# Substitutions in a minibinder against the CRP-like protein Clp

The surface covered on the CRP-like protein Clp was largely helical, running from a hydrophobic patch to a more polar helix end and bordered by strands and a glycine-containing loop. The binder was a helical miniprotein of 72 residues.

Target sequence: MSEALPPLLHPQQNHLLAALPEAVRERLYPYLEAVALPLGKVLYESGDTLRHVYFPTDSIVSLLYVMADGASAEIAVVGNEGLVGIALFMGGESTPSRAIVQSGGNAYRLLGQRLKDEFHRHTELQQLLLRYTQALLTQMSQTAVCNRHHSIDQQLCRWLLLSLDRLFGNQLIMTQELIANMLGVRREGVTEAASKLHALGVISYHRGHITVLDRPRLETLCCECYAVVKKETERLLPHSATG

Starting binder sequence: ERKEYLAKILEKLRKLMEDADEKSIKFILNFLFSLFFGGEEQEKFKELFKELENGEITVDEAFDKVEEEVNQ

Structure prediction before any mutation:
């Protein structure tokens, strides 16, 4: 009876929000605001003072390092397993990263002061947020290793798998141009890598949508970096569960 | 508890980053700086990051200084 999936716009679609103890949920859930995060929306620029945190439900946000010449590279993706805005509770007032929506969807946002107030209560929320911070930093480090040692084909596989883990279903709302910007490579390289996966029957793609057709094969084509991140995330963070 | 988590994170990241590209290492160190330290410590770490970007210190030297601050 209670096995029905939650609605698409429910806070429990974000795994951190779902894991909050009842008392914390009663204090925070009334102040969550459902927001649409369209593809390409910039949530903040490098150096901005953050006012809100975002808890994605079916969107994915990319954290980018933007270089002086305007080039950028993604060092982490944030989806329904986490939140955007960890600087608000870690002591900093700003972040050196740009946050941009790389897969359109929804999120819940919360005023930063409310999150800070709850963090200072030294509840289970504090522990949860610190564990998420550890998982996110591990992802950043693994991305840096992957960028140095693995082919664009493998990087694309890792990126697709990490993205799917953060969404419901098997479809991603994004363009090859956006993927190229995220991976820090030329669009032609992404097009070539995607074409190989398409020819193998692993993915299909249509204007702004990529559908993963054969996830087990995608996993075998990937480098080890996906498994490293997945294992650490599962070790540290709650899974999507009804409780 | 926060120091304990940060020290564990830093140790793991340093080991992982041995094989990472230098641009990503510099960004991740700056990101760690932004997360861990505010107020009075920010001026120290802004200078550290400038030194790292200018090549005046190595990545290893930058990690050493961050670890000292985390571990006291």
């Amino acid at each position: 009876m209670s096995e029905a999936l939650p609605p698409l716009l429910h806070p429990q679609q974000n795994h951190l929000l779902a894991a909050l103890p009842e008392a914390v949920r009663e204090r925070l859930y009334p102040y969550l605001e459902a927001v649409a995060l369209p593809l390409g929306k910039v949530l903040y620029e490098s150096g901005d003072t953050l006012r809100h945190v975002y808890f994605p439900t079916d969107s994915i946000v990319s954290l980018l390092y933007v270089m002086a010449d305007g080039a950028s590279a993604e060092i982490a993706v944030v989806g329904n397993e986490g939140l955007v805005g960890i600087a608000l509770f870690m002591g900093g007032e700003s972040t050196p990263s740009r946050a941009i929506v790389q897969s359109g969807g929804n999120a819940y946002r919360l005023l930063g002061q409310r999150l800070k107030d709850e963090f200072h209560r030294h509840t289970e929320l504090q522990q949860l947020l610190l564990r998420y911070t550890q998982a996110l930093l591990t992802q950043m480090s693994q991305t840096a290793v992957c960028n140095r040692h693995h082919s664009i084909d493998q990087q694309l596989c890792r990126w697709l798998l990490l993205s799917l883990d953060r969404l419901f279903g098997n479809q991603l709302i994004m363009t090859q141009e956006l993927i190229a910007n995220m991976l820090g490579v030329r669009r032609e390289g992404v097009t070539e890598a995607a074409s190989k996966l398409h020819a193998l029957g692993v993915i299909s793609y249509h204007r702004g949508h990529i559908t993963v057709l054969d996830r087990p094969r995608l996993e075998t084509l990937c480098c080890e970096c996906y498994a490293v991140v997945k294992k650490e995330t599962e070790r540290l963070l709650p899974h999507s569960a009804t409780g | 508890e926060r120091k304990e988590y940060l020290a564990k994170i830093l140790e793991k990241l340093r080991k992982l980053m041995e094989d990472a590209d230098e641009k990503s290492i510099k960004f991740i160190l700056n990101f760690l700086f932004s997360l861990f330290f505010g107020g009075e410590e920010q001026e120290k770490f802004k200078e550290l990051f400038k030194e790292l970007e200018n090549g005046e210190i190595t990545v290893d030297e930058a990690f050493d200084k961050v670890e000292e601050e985390v571990n006291q």

Every verdict on binding came from a prediction, as did every structure, and nothing was measured. Each mutant was made from and compared with the incumbent, the best design up to that point. All substitutions were in the binder.

## p.Leu16His and p.Phe27Leu

The first mutant replaced Leu16 in helix 1 with histidine and Phe27 in helix 2 with leucine. The starting design could not be placed reliably on Clp, so neither residue had known partners. Predicted binding was essentially unchanged, and the start remained the incumbent. The mutant's placement was also uncertain, leaving no contacts to interpret.

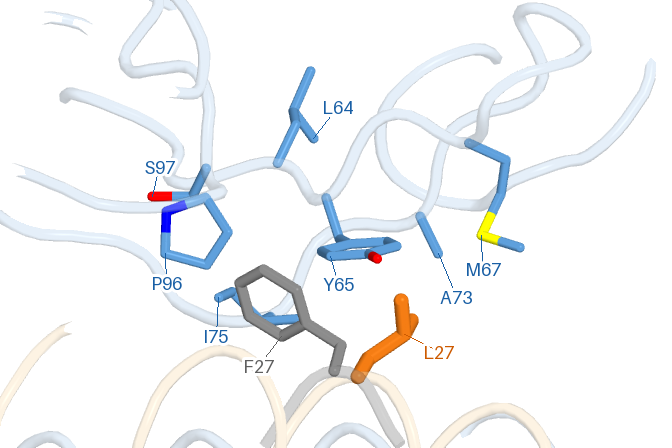
The p.Phe27Leu site, with the old side chain in gray, the new in orange, and target residues including Tyr65, Ile75 and Pro96 in blue. In every panel, a dashed line is a polar contact in that particular model; the text follows the consensus of the predictions, so the two can differ.

## p.Lys12His

Lys12 in helix 1, likewise without assignable contacts, became histidine. This mutant scored about level with the incumbent and was set aside. It still had no dependable position on the target.

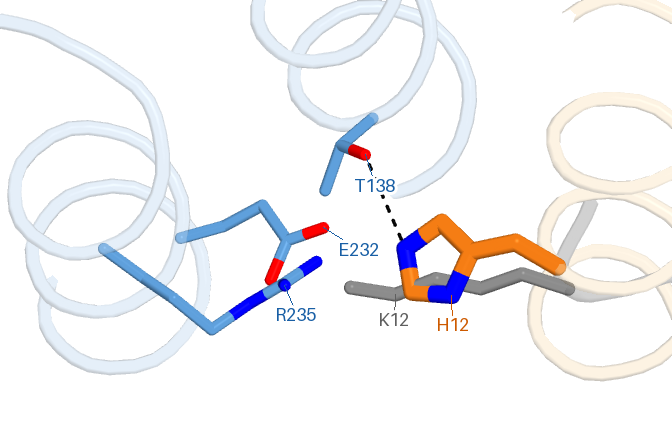
The p.Lys12His site with target Thr138, Glu232 and Arg235.

## p.Tyr5Trp and p.Phe31Tyr

Two aromatics with no established partners changed together: Tyr5 in helix 1 to tryptophan, and Phe31 in helix 2 to tyrosine. The predicted gain was large, and the mutant became the incumbent.

The binder now had a defined placement. Its Trp5 lay against target Met90, Leu130, Thr133 and Gln134, while its Tyr31 met target Thr95, Pro96, Ser97, Leu137 and Met140. The larger indole plausibly covered more of the hydrophobic patch, and the phenol may have suited a site mixing nonpolar and hydroxyl-bearing residues. Neither substitution was tested alone, so the credit could not be divided.

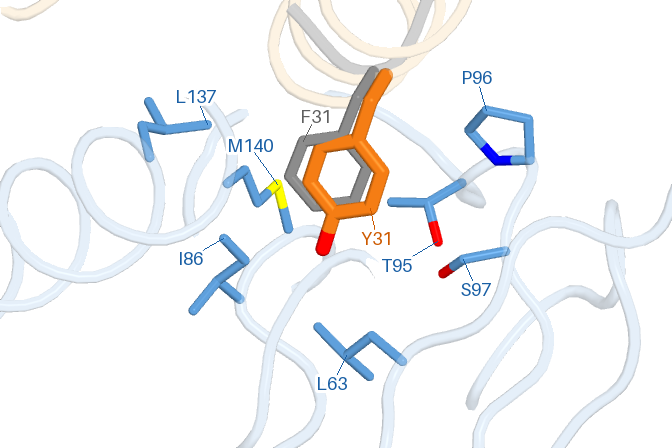
The p.Phe31Tyr site among target residues including Thr95, Pro96, Ser97, Leu137 and Met140.

## p.Asp19Glu

Asp19, at the end of helix 1, rested against target His149 and formed a backbone hydrogen bond with it. Lengthening it to glutamate lowered predicted affinity, so aspartate stayed. Glu19 kept the hydrogen bond but lost the packing. Since the charge was unchanged, side-chain length probably mattered.

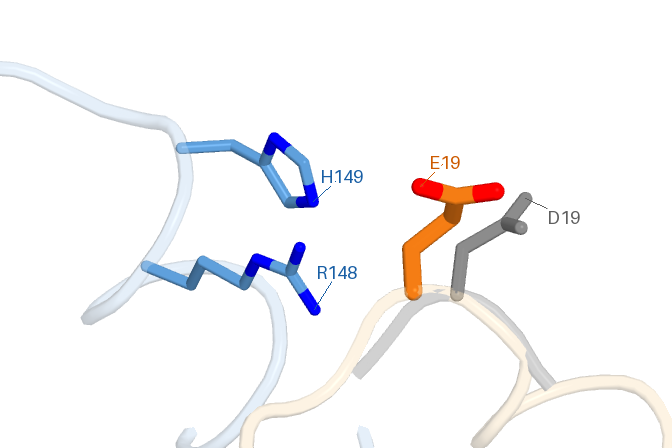
The p.Asp19Glu site beside target Arg148 and His149.

## p.Ala20Met

Methionine replaced Ala20, a residue in the loop after helix 1 that touched target Ala144 and Val145. The mutant scored below the incumbent and was dropped.

Met20 contacted target Ser141 and Ala144 and made a backbone hydrogen bond to Arg148. New contacts appeared elsewhere too, but binder Leu13, Leu16 and Met17 lost theirs with target Leu137, Thr138 and Ser141, respectively. The longer side chain may have disturbed the seating of helix 1.

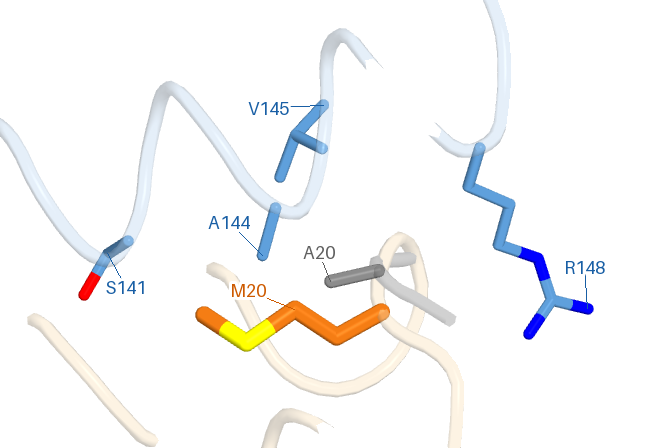
The p.Ala20Met site with target Ser141, Ala144, Val145 and Arg148.

## p.Arg2Leu and p.Ala20Tyr

Arg2 in helix 1, hydrogen-bonded to the backbone of target Met90, became leucine, while Ala20, against target Ala144 and Val145, became tyrosine. By the model, this mutant was far less likely to bind, and the incumbent stood.

Leu2 traded the hydrogen bond for contact with target Leu130. Tyr20 kept alanine's partners and hydrogen-bonded to target Ser141, but binder Leu16, Met17 and Asp19 all lost packing. Crowding at position 20 would fit the methionine result, although removing arginine could also have contributed.

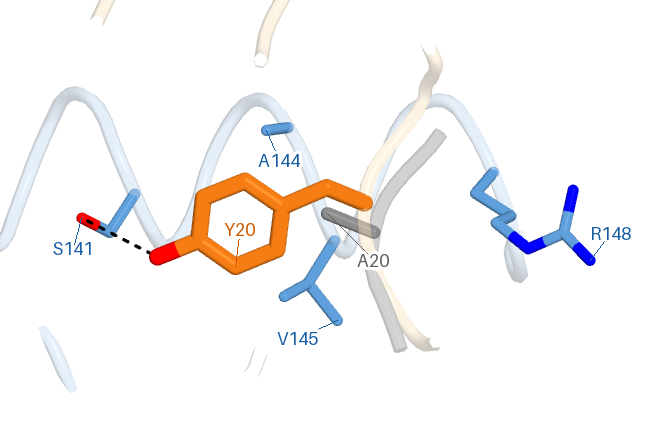
The p.Ala20Tyr site with target Ser141, Ala144, Val145 and Arg148.

## p.Leu35Met

Leu35 in helix 2 contacted target Ile86, Ala87 and Thr95, and its backbone bonded to that of Gly92. Changing it to methionine brought a predicted loss, and leucine was retained.

Met35 kept target Ile86, reached Met90, Thr133 and Leu137, and added a backbone bond to Gly91. Binder Tyr31 meanwhile exchanged target Thr95 for Ile86. These contacts did not readily explain the loss, though ordering a long, flexible side chain may have carried a cost.

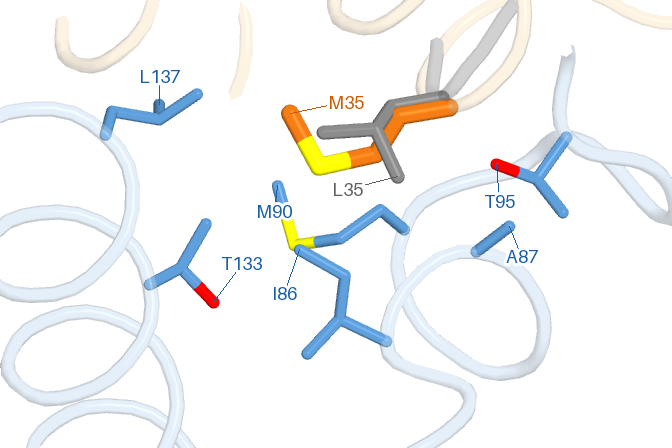
The p.Leu35Met site among target residues including Ile86, Met90, Thr133 and Leu137.

## p.Asp19Thr and p.Asn30Tyr

Threonine replaced Asp19, which leaned on target His149, and tyrosine replaced Asn30 in helix 2, which grazed target Pro96. Predicted affinity was much lower, and neither was kept.

Tyr30 made fuller contact with target Pro96, but Thr19 held His149 only through the backbone bond, and binder Leu16 parted from target Thr138. The lost histidine packing echoed the glutamate mutant, although either substitution could have driven the decline.

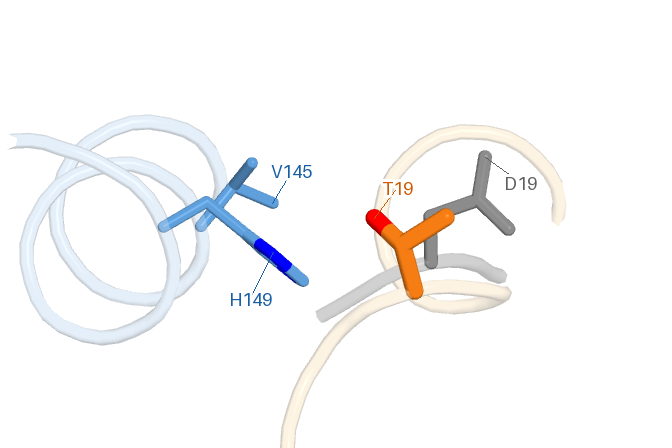
The p.Asp19Thr site beside target Val145 and His149.

## p.Ala20Ser

Ala20, nestled against target Ala144 and Val145, was changed to serine. The model judged the mutant less likely to bind, so alanine remained. Ser20 only brushed those residues, and binder Phe27 lost contact with target Ser97. Together with the bulkier replacements, this suggested a site suited to something both small and nonpolar.

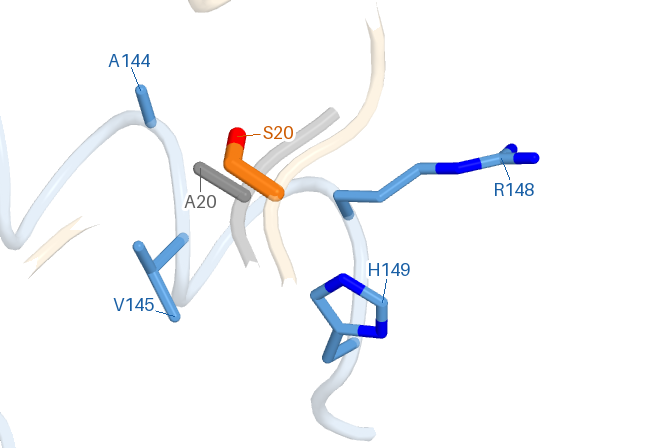
The p.Ala20Ser site with target Ala144, Val145, Arg148 and His149.

## p.Lys23Glu and p.Gly38Thr

Lys23 in helix 2, lying against target Met67, became glutamate. Loop residue Gly38, at the fringe of target Gly91, Gly92 and Glu93, became threonine. The pair scored below the incumbent and was discarded.

Glu23 merely skimmed target Tyr65 and Met67, Thr38 stayed peripheral, and binder Asp21 lost contact with target Arg148. Lysine's longer hydrocarbon stem may have suited methionine better, or the binder loop may have needed glycine's flexibility.

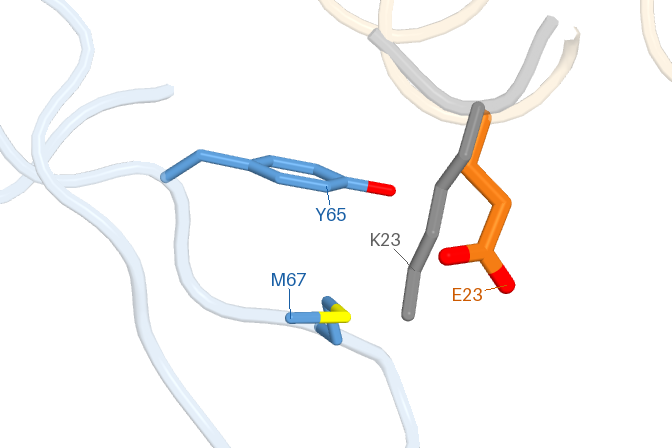
The p.Lys23Glu site beside target Tyr65 and Met67.

## p.Leu35Ser

Serine replaced Leu35, whose side chain touched target Ile86, Ala87 and Thr95. Predicted affinity held about steady, leaving the incumbent in place. Ser35 preserved contact with target Ile86 and Ala87 and the backbone bond to Gly92. Binder Tyr31 again exchanged target Thr95 for Ile86, so that shift alone was unlikely to explain the methionine result. Leucine's bulk appeared dispensable.

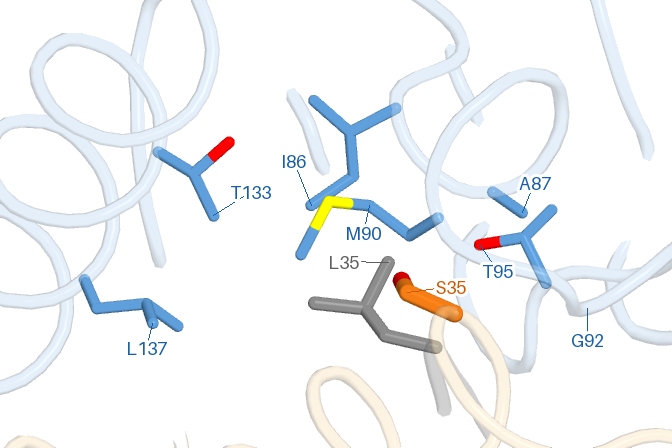
The p.Leu35Ser site among target residues including Ile86, Ala87 and Gly92.

## p.Met17Lys

Met17 in helix 1, which rested on target Ser141, became lysine. A predicted gain made this mutant the new incumbent.

Lys17 itself had only glancing contact with target Arg148. Binder Asp21, however, gained a backbone-to-backbone hydrogen bond with target Ala144 and settled against Ala144 and Asn147. Binder Lys12 no longer lay near the like-charged target Arg235, while binder Leu13 and Leu16 lost some packing. The benefit was probably indirect, arising from a better-seated loop and less repulsion.

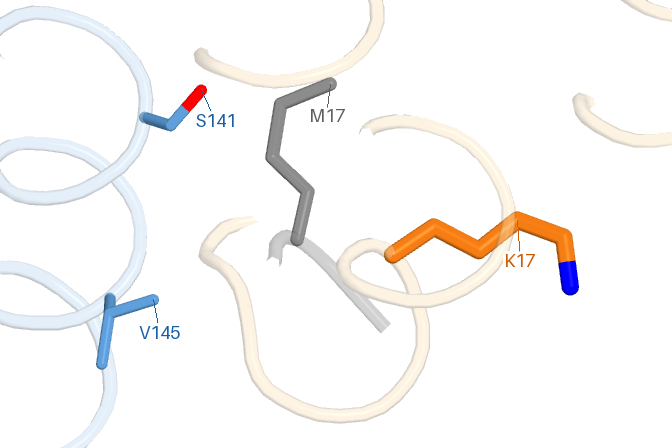
The p.Met17Lys site with target Ser141 and Val145.

## p.Leu35Ala

In the new incumbent, Leu35 touched target Ile86 and Ala87 and shared backbone bonds with Gly91 and Gly92. Trimmed to alanine, it gave a mutant that scored above the incumbent and replaced it.

Ala35 retained all of these except the Gly91 bond, so no added contact explained the gain. A methyl group may have been enough here, with alanine supporting the helix better than serine and needing less room than leucine or methionine. Serine and methionine, however, had been tried without binder Lys17.

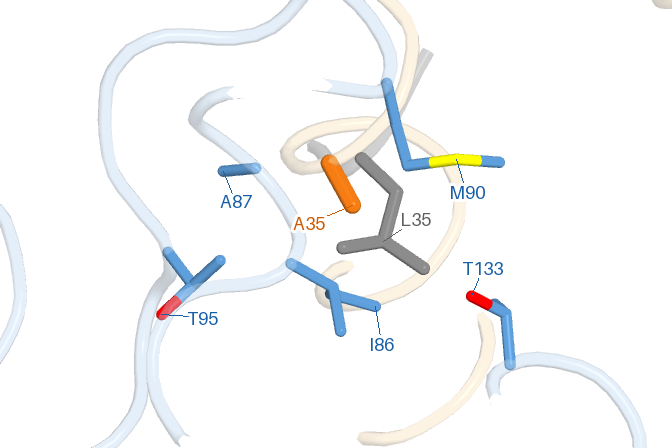
The p.Leu35Ala site among target residues including Ile86, Ala87 and Met90.

## p.Asp21Ala

Alanine replaced loop residue Asp21, whose backbone bonded to that of target Ala144. The result was a large predicted loss, and aspartate was kept. Ala21 lacked the bond and scarcely reached target Ala144 and Arg148. Although the bond involved only main-chain atoms, the aspartate side chain may have held the loop in the shape needed to form it.

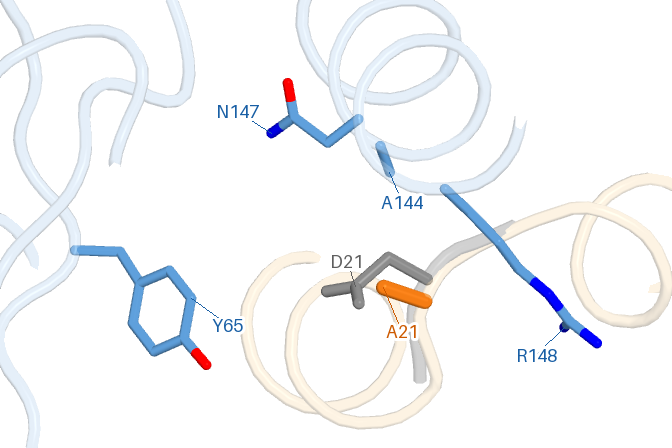
The p.Asp21Ala site with target Tyr65, Ala144, Asn147 and Arg148.

## p.Gln42Glu

Gln42 in helix 3, hydrogen-bonded to target Ser94, became glutamate. Predicted affinity fell, and the incumbent stayed. Glu42 kept that bond, but binder Tyr31 lost contact with target Thr95. Placing a negative charge in the neighborhood of target Glu93 may have been unfavorable, though the contacts did not establish this.

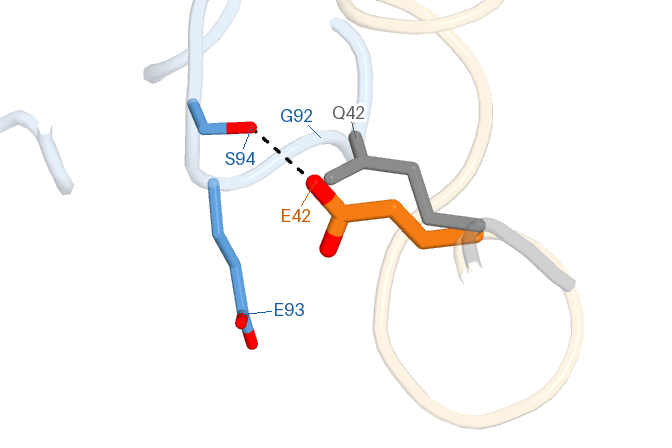
The p.Gln42Glu site beside target Gly92, Glu93 and Ser94.

## The design with p.Tyr5Trp, p.Met17Lys, p.Phe31Tyr and p.Leu35Ala

The best design overall carried these four substitutions. It scored far above the start, and its interface was predicted with confidence.

Final binder sequence: ERKEWLAKILEKLRKLKEDADEKSIKFILNYLFSAFFGGEEQEKFKELFKELENGEITVDEAFDKVEEEVNQ

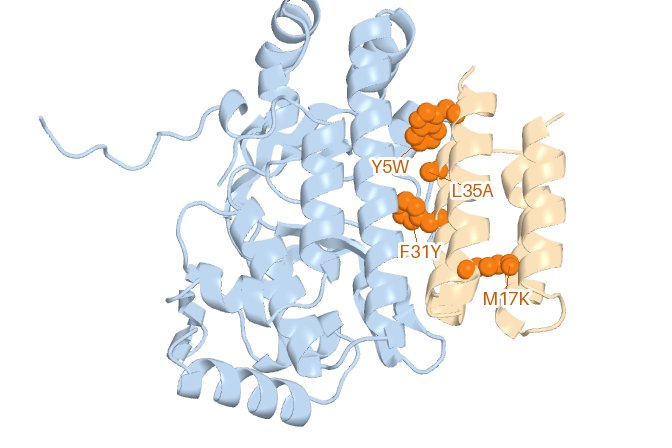
The whole final complex, with Clp in pale blue, the binder in pale orange, and side chains differing from the start as orange spheres.

The predictions favored a pair of aromatic anchors on the binder: Trp5 on the target's Met90 and Leu130 patch, and Tyr31 between the target's Pro96 loop and Met140. Binder Leu16, Phe27, Ile28, Leu32 and Phe36 supplied further hydrophobic contact, while Arg2, Ser24 and Gln42 hydrogen-bonded to the target's Met90 backbone, Tyr65 and Ser94, respectively.

Along the target helix from Ala144 to His149, the model preferred aspartate at binder positions 19 and 21, with a small, nonpolar alanine between them and lysine over methionine at 17. It also favored alanine at 35 and neutral glutamine at 42. The choices to avoid, on these predictions, were bulk or polarity at 20, methionine at 35, glutamate at 19 or 42 and, especially, trimming Asp21 to alanine.